A phenylalanine on a β-strand of the target, large ribosomal subunit protein uL18, offered a binder an aromatic surface in a site otherwise notable for an arginine-rich helix.

Target sequence: MITKVDRNAVRKKRHARIRKKIFGTTERPRLSVFRSNKHIYAQIIDDTKSATIVSASTLDKEFGLDSTNNIEAAKKVGELVAKRALEKGIKQVVFDRGGYLYHGRVKALADAAREAGLEF

The starting design was a helical minibinder of 92 residues: HEDYEDMTEEEFEYILEVLRMVMDLKRVHEHMGMPLSDVVEVLENNGVSYRDLRRLLRVLRDEYEYAPSPEIRRIIRFLRRVLREMERLAAQ

The two are predicted to dock like this:
């Protein structure tokens, strides 16, 4: 029954949930992926520091493929981000489906990152 | 402020997921040179509307008043840039 809920209590709980989302507590780095119609972007984030540790995308000079929006491009980005993570001693990550959809290019990126040595 | 408290729990949970996406996109923009037009495209392709982002802005401004921090201020600034880009693209 909605009338039993103290509006001040709801507000305080919501402030706490907002802060938890912003200031993260995840110990393992988080592999986050986004795609646009033209480009694929990946980063590995340390949420405890609000910092990107490594990244890779189809805008990268080392990317090297003509097409930037297909399965092969996604695989290359996955390989690049994984190699860069391993160079910094990061092997275990959490794959973040917070981009909402796990299929096609996103799945191909994740598979390639695993093949290159990331664990998730 | 009043609109913030009138959200259902489902609406609020969704706004928190939008917040996560905006924070991650902010980092992609800053570190990888992702154009703001791509940021907008990603948000729209994931079903995030202009209205959703305006609601997030109100939530963040209220949080800043409650517990100010540089992190929240930077997110608010980025979100305003995203909103302006959406307006620009809509006017084409």
């Amino acid at each position: 029954m909605i009338t039993k809920v103290d509006r001040n209590a709801v507000r305080k709980k919501r402030h706490a949930r907002i802060r938890k989302k912003i200031f993260g507590t995840t110990e393992r780095p988080r592999l986050s992926v986004f795609r646009s119609n033209k480009h694929i972007y990946a980063q590995i984030i340390d949420d405890t520091k609000s910092a990107t540790i490594v990244s890779a995308s189809t805008l990268d000079k080392e990317f090297g493929l003509d097409s930037t929006n297909n399965i092969e491009a996604a695989k290359k980005v996955g390989e690049l981000v994984a190699k860069r993570a391993l160079e910094k001693g990061i092997k275990q990550v959490v794959f973040d489906r917070g981009g909402y959809l796990y299929h096609g290019r996103v799945k191909a990126l994740a598979d390639a990152a695993r093949e290159a040595g990331l664990e998730f | 402020h009043e609109d913030y408290e009138d959200m259902t729990e489902e609406e609020f949970e969704y706004i928190l997921e939008v917040l996560r996406m905006v924070m991650d996109l902010k980092r992609v923009h800053e570190h990888m040179g992702m154009p703001l037009s791509d940021v907008v495209e990603v948000l729209e392709n994931n079903g995030v509307s202009y209205r959703d982002l305006r609601r997030l802005l109100r939530v963040l401004r209220d949080e800043y008043e409650y517990a100010p921090s540089p992190e929240i201020r930077r997110i608010i600034r980025f979100l305003r840039r995203v909103l302006r880009e959406m307006e620009r693209l809509a006017a084409q």

Binder helix 1 ran from the target's basic helix to the strands around that phenylalanine, Phe34. Helix 2 lay by target Ser36 and Asn37, while helices 3 and 4 met target Ile18 and Ile22, respectively. All structures and binding effects here were inferred by computation, not observed in experiments. Each mutant was compared with the parent sequence, meaning the best design up to that point.

## Arg20 to Gln

Arg20, in binder helix 1, formed a salt bridge with target Asp96 but lay against the target's positive Lys21 and Arg30. Carrying Arg20 to Gln, the binder was predicted to bind about as well as the parent sequence, which was kept. Glutamine still touched both basic residues, and binder Asn46 gained a hydrogen bond to target Tyr100. Relief from repulsion may have offset the lost salt bridge.

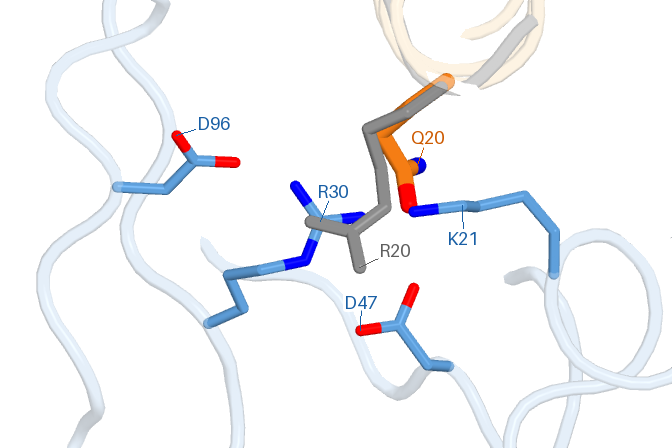
Binder Arg20 (gray) to Gln (orange), with target Lys21, Arg30, Asp47 and Asp96 in blue. Only one of the repeated predictions is pictured each time, with dashes for its possible hydrogen bonds; the text follows the consensus of the predictions, so the two can differ.

## Asn45 to Asp and Glu71 to Gly

Binder Asn45, in helix 2, grazed target Asn37, and Glu71, in helix 4, rested on target Phe23. Predicted binding after Asn45 to Asp and Glu71 to Gly remained comparable, and neither was retained. The new residues made no lasting target contacts, suggesting that the old ones had contributed little.

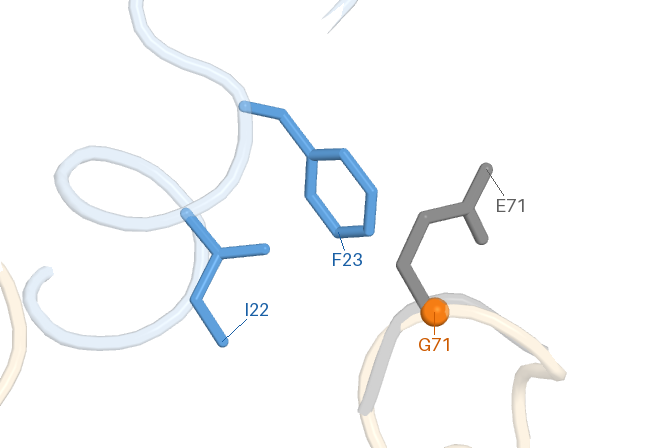
Binder Glu71 to Gly, beside target Ile22 and Phe23.

## Tyr4 to Arg

Tyr4, in the binder's opening loop, lay against target Arg14 and shared a backbone hydrogen bond with it. Computed affinity after Tyr4 to Arg was essentially unchanged, so tyrosine stayed. Arginine lost both interactions and approached the like charge of target Arg11. The contacts did not explain why this cost so little.

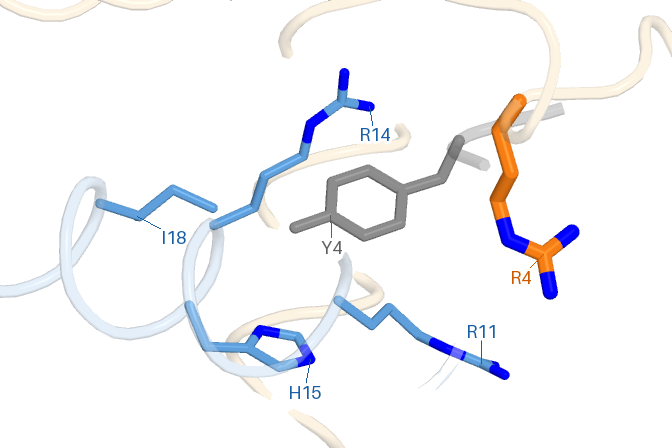
Binder Tyr4 to Arg, with target Arg11, Arg14, His15 and Ile18.

## Asp24 to Ala and Glu71 to Asp

Binder Asp24, in helix 1, made a salt bridge to target Arg30 and a hydrogen bond to target Ser32, while Glu71 touched target Phe23. The mutant combining Asp24 to Ala with Glu71 to Asp showed poorer predicted binding and was dropped. Ala24 kept contact with target Phe34 and Gln43 but lost Arg30 and Ser32, whereas Asp71 still reached Phe23. Position 24 was thus the likelier cause, although the pairing left this unproven.

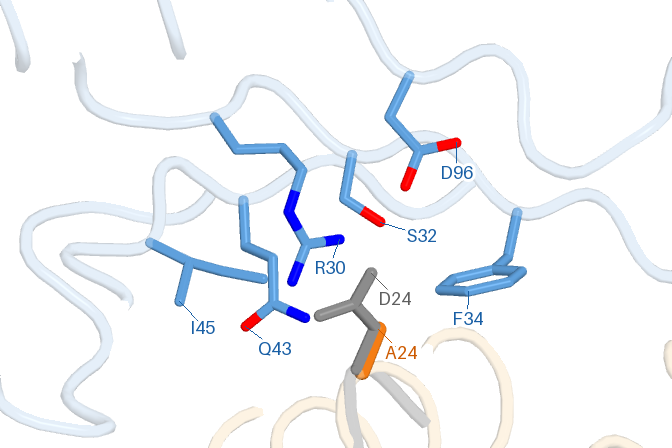
Binder Asp24 to Ala, with target Arg30, Ser32, Phe34 and Gln43.

## Asn46 to Leu and Glu71 to His

Binder Asn46, in helix 2, only brushed the target loop at Gly99 and Tyr100, and Glu71 sat on target Phe23. Carrying Asn46 to Leu and Glu71 to His, the binder was predicted to bind more strongly, and it became the parent sequence.

Leu46 nestled against target Phe34, Gly99 and Tyr100, and His71 remained on Phe23. Binder Arg27 gained a hydrogen bond to target Ser50, while binder Met21 and Met32 left target Phe34 and Gln43, respectively. Leucine plausibly suited the aromatic patch better than a polar amide, but neither mutation was tested alone.

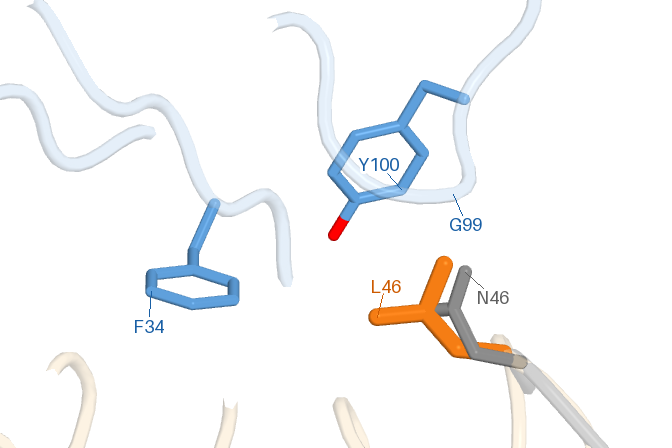
Binder Asn46 to Leu, with target Phe34, Gly99 and Tyr100.

## Glu5 to Asp

Glu5, in the binder's opening loop, formed a salt bridge with target Arg7. Modelled binding after Glu5 to Asp remained comparable, and glutamate was kept. The shorter acid paired with target Arg11 instead, probably an even exchange on this basic helix.

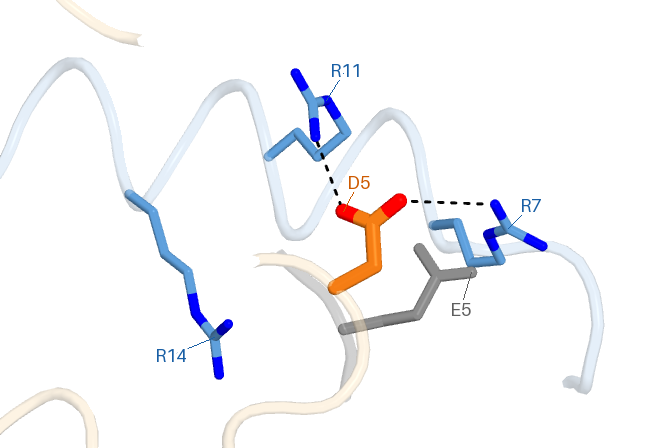
Binder Glu5 to Asp, near target Arg7, Arg11 and Arg14.

## Asp24 to Asn

Binder Asp24 paired with target Arg30, although it also lay near the target's negative Asp96. Predicted affinity after Asp24 to Asn was reduced, so aspartate stayed. The similarly sized but neutral amide made a hydrogen bond to Arg30 in place of the salt bridge, and binder Arg27 lost its hold on target Ser50 and Ala51. Together with the alanine mutant, this suggested that the negative charge mattered.

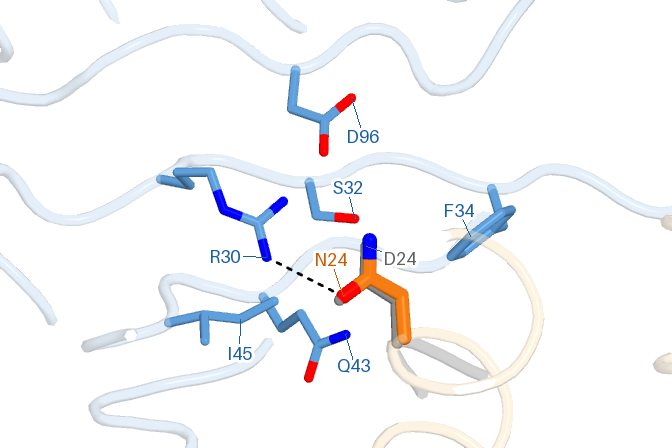
Binder Asp24 to Asn, with target Arg30, Phe34, Gln43 and Asp96.

## Arg27 to Glu

Arg27, in binder helix 1, touched target Ile45 and Ala51 and hydrogen-bonded to Ser50, close to the target's positive Arg30. The Arg27 to Glu mutant showed about the same predicted binding and was not adopted. Glutamate traded those contacts for a hydrogen bond to target Thr52. Any gain from removing repulsion may have been spent on lost packing.

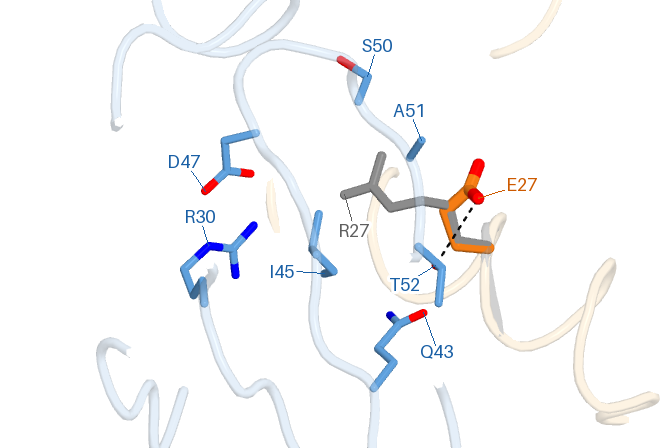
Binder Arg27 to Glu, with target Arg30, Ile45, Ser50, Ala51 and Thr52.

## Asp38 to Arg

Asp38, in binder helix 2, hydrogen-bonded to target Ser36 and Tyr41. Carrying Asp38 to Arg, the binder was predicted to be far weaker than the parent sequence and was discarded. It could not be placed reliably on the target, so its contacts were unknown. A long cation presumably could not replace a compact acceptor between the hydroxyl groups.

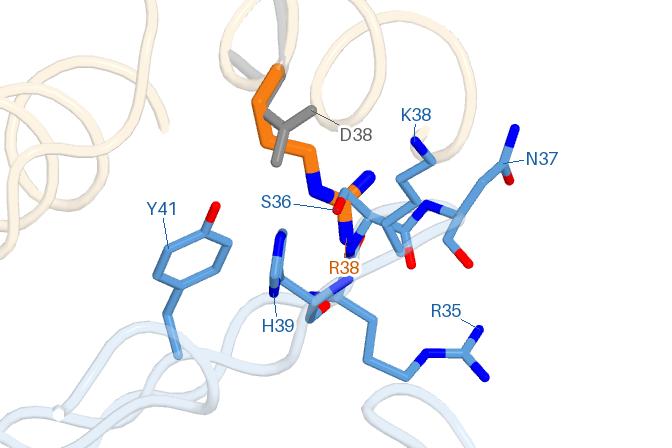
Binder Asp38 to Arg, with the mutant laid onto the parent's pose near target Ser36, Asn37 and Tyr41.

## Leu16 to Pro

Leu16, within binder helix 1, leaned on target Arg17 and Ile18. Computed binding after Leu16 to Pro deteriorated, and leucine was kept. Proline merely skimmed target Lys21, and binder Glu5 and Glu17 lost their salt bridges to target Arg7 and Lys21. Lacking a backbone amide hydrogen, proline probably disturbed the helix as well as removing nonpolar contact.

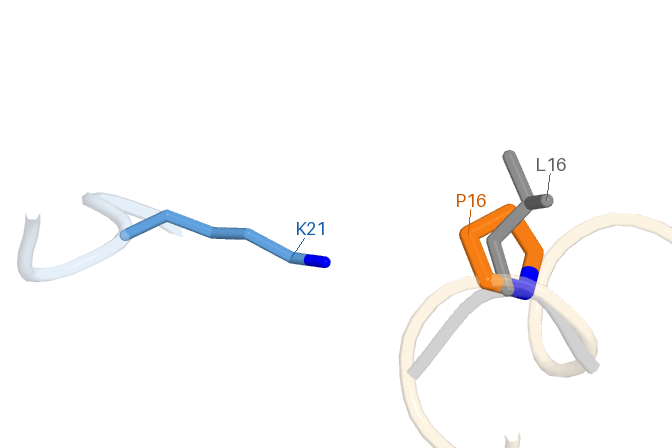
Binder Leu16 to Pro, with the old binder laid onto the new pose beside target Lys21.

## Ala67 to Arg

Ala67, in the loop between binder helices 3 and 4, had no persistent target contact. Expected affinity after Ala67 to Arg was about the same, so alanine remained. Arginine lay along target Arg19 and made a backbone hydrogen bond with it, but the neighbouring positive charges may have cancelled that benefit.

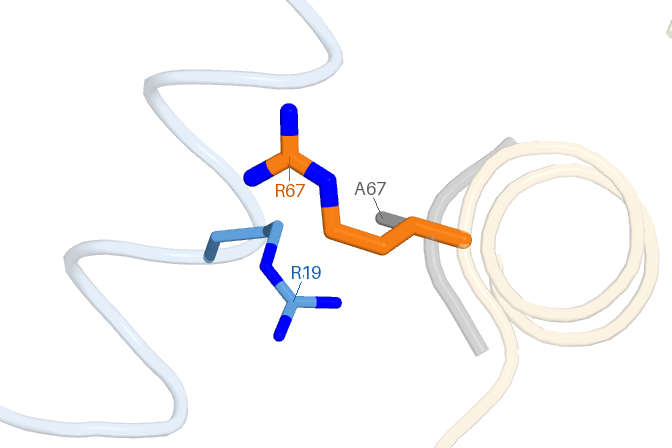
Binder Ala67 to Arg, beside target Arg19.

## Met32 to Arg

Met32, in binder helix 1, rested against target Tyr41 and Ser55. The Met32 to Arg mutant showed poorer modelled binding and was set aside. Arginine hydrogen-bonded to Ser55 and formed a salt bridge with target Asp60, but it left Tyr41 and approached target Arg84. Binder Val28 also lost target Phe34. Repulsion and reduced aromatic packing apparently outweighed the new polar bonds.

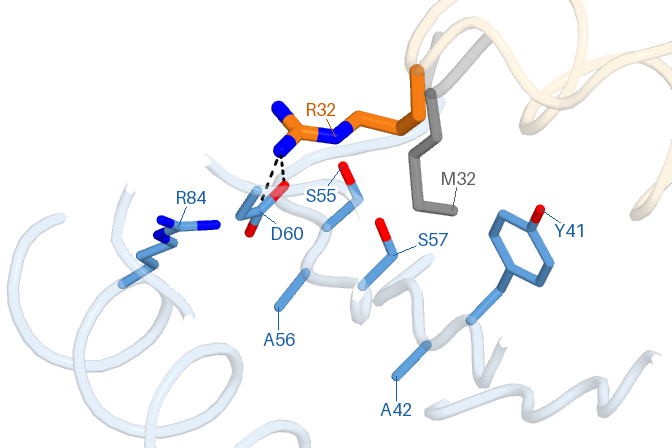
Binder Met32 to Arg, with target Tyr41, Ser55, Asp60 and Arg84.

## Phe12 to Tyr

Phe12, in binder helix 1, covered target Arg14, Arg17 and Ile18. Carrying Phe12 to Tyr, the binder was predicted to bind more weakly, and phenylalanine stayed. Tyrosine hydrogen-bonded to the backbone of Arg14, but both it and binder Val59 lost contact with Ile18. Accommodating the hydroxyl may have drawn the ring off that nonpolar side chain.

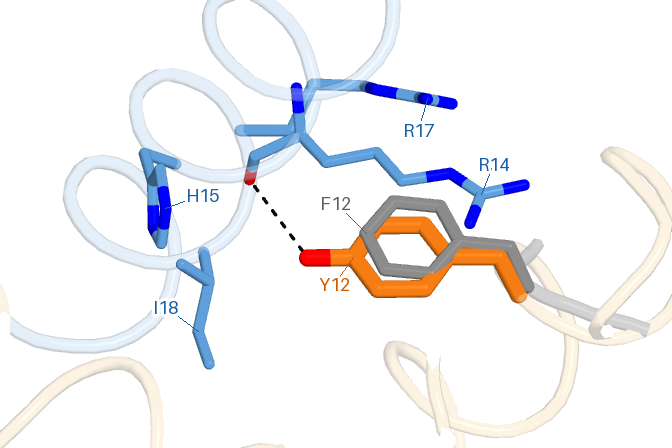
Binder Phe12 to Tyr, with target Arg14, His15, Arg17 and Ile18.

## Arg27 to Leu

Binder Arg27 still contacted target Ile45, Ser50 and Ala51, near the like charge of Arg30. Predicted binding after Arg27 to Leu improved, and this mutant became the parent sequence. Leucine fitted against Ile45, Ser50 and Ala51. Binder Asp24 also reached Ile45 and binder Asn45 hydrogen-bonded to target Asn37, although binder Glu17 lost its bridge to target Lys21. Since glutamate had not helped here, the likely advantage was removing repulsion while preserving packing.

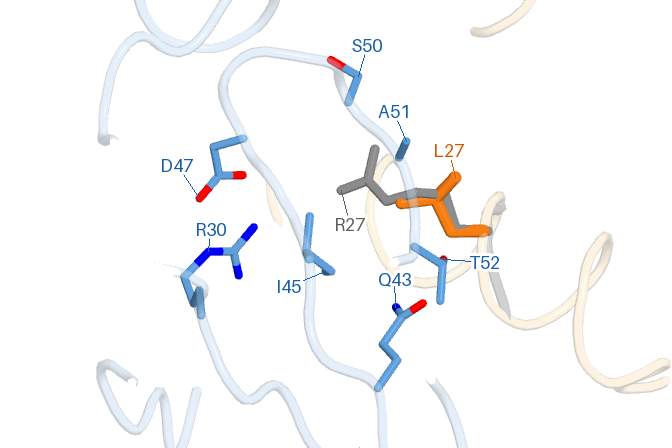
Binder Arg27 to Leu, with target Arg30, Ile45, Ser50 and Ala51.

## Val42 to Ile and His71 to Arg

Binder Val42, in helix 2, touched target Phe34 and Ser36, while His71 met target Ile22, Phe23 and Ser50. Computed affinity after Val42 to Ile and His71 to Arg was little changed, and neither was carried forward. Ile42 added contact with target Arg35, and Arg71 hydrogen-bonded to the backbone of target Ile22 and Thr48. However, binder Asp38 lost its hydrogen bonds to target Ser36 and Tyr41, perhaps balancing the gains.

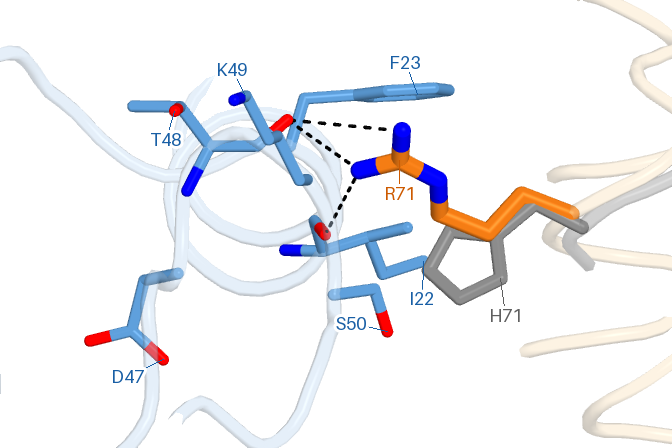
Binder His71 to Arg, with target Ile22, Phe23, Thr48 and Ser50.

## Tyr4 to Ile

Binder Tyr4 now held the target only through a backbone hydrogen bond to Arg14. The Tyr4 to Ile mutant showed better predicted binding and was adopted. Isoleucine kept that bond and settled against target Arg11, Arg14 and His15, while binder Glu5 gained contact with target Val10. A compact, uncharged side chain probably fitted the nonpolar stems of these arginines better than tyrosine or arginine had.

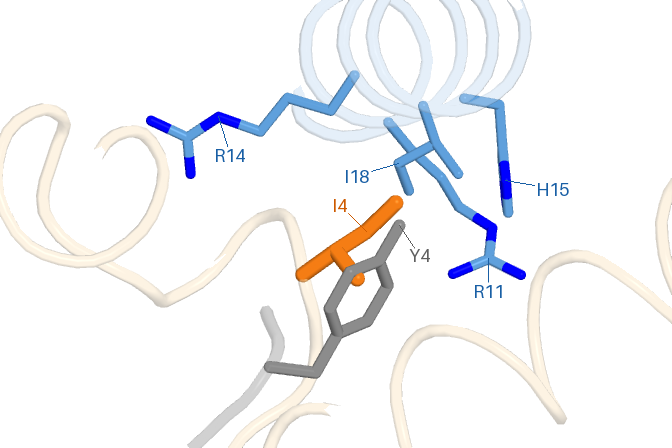
Binder Tyr4 to Ile, with target Arg11, Arg14, His15 and Ile18.

## What this target wanted from a binder

The best design combined Tyr4 to Ile, Arg27 to Leu, Asn46 to Leu and Glu71 to His. It was predicted to bind far better than the starting design, with a confidently modelled interface.

Final sequence: HEDIEDMTEEEFEYILEVLRMVMDLKLVHEHMGMPLSDVVEVLENLGVSYRDLRRLLRVLRDEYEYAPSPHIRRIIRFLRRVLREMERLAAQ

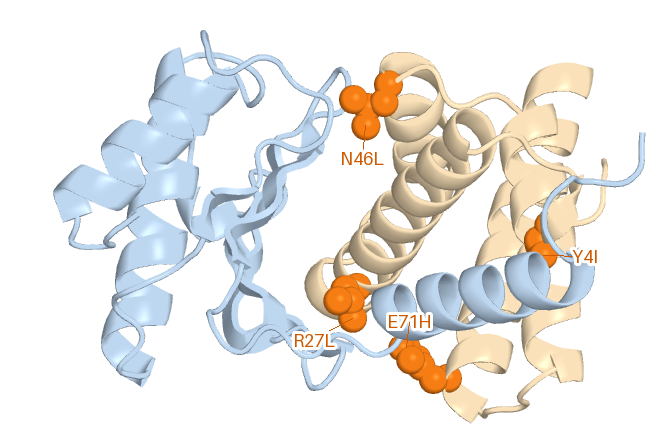
The final complex, with the target pale blue, the binder pale orange and the side chains that differed from the start as orange spheres.

Along the target's basic helix, the predictions favored nonpolar side chains: binder Ile4 against target Arg11, Arg14 and His15, and binder Phe12 and Leu16 over target Arg17 and Ile18. Binder acids such as Glu5, Glu9 and Glu13 supplied salt bridges around them. Across the strands and adjoining loops, the favored design placed Leu27 on target Ile45, Met32 on target Tyr41, and Leu46 by target Phe34 and Tyr100, though Leu46 was tested only together with His71. Position 71 otherwise appeared tolerant.

The predictions also favored keeping short acids at binder positions 24 and 38, the first paired with target Arg30 and the second with target Ser36 and Tyr41. They argued against neutralizing Asp24, placing arginine at 32 or 38, putting proline at 16, or adding a hydroxyl to Phe12. Extra hydrogen bonds and salt bridges brought no predicted benefit when they displaced nonpolar packing or brought like charges together.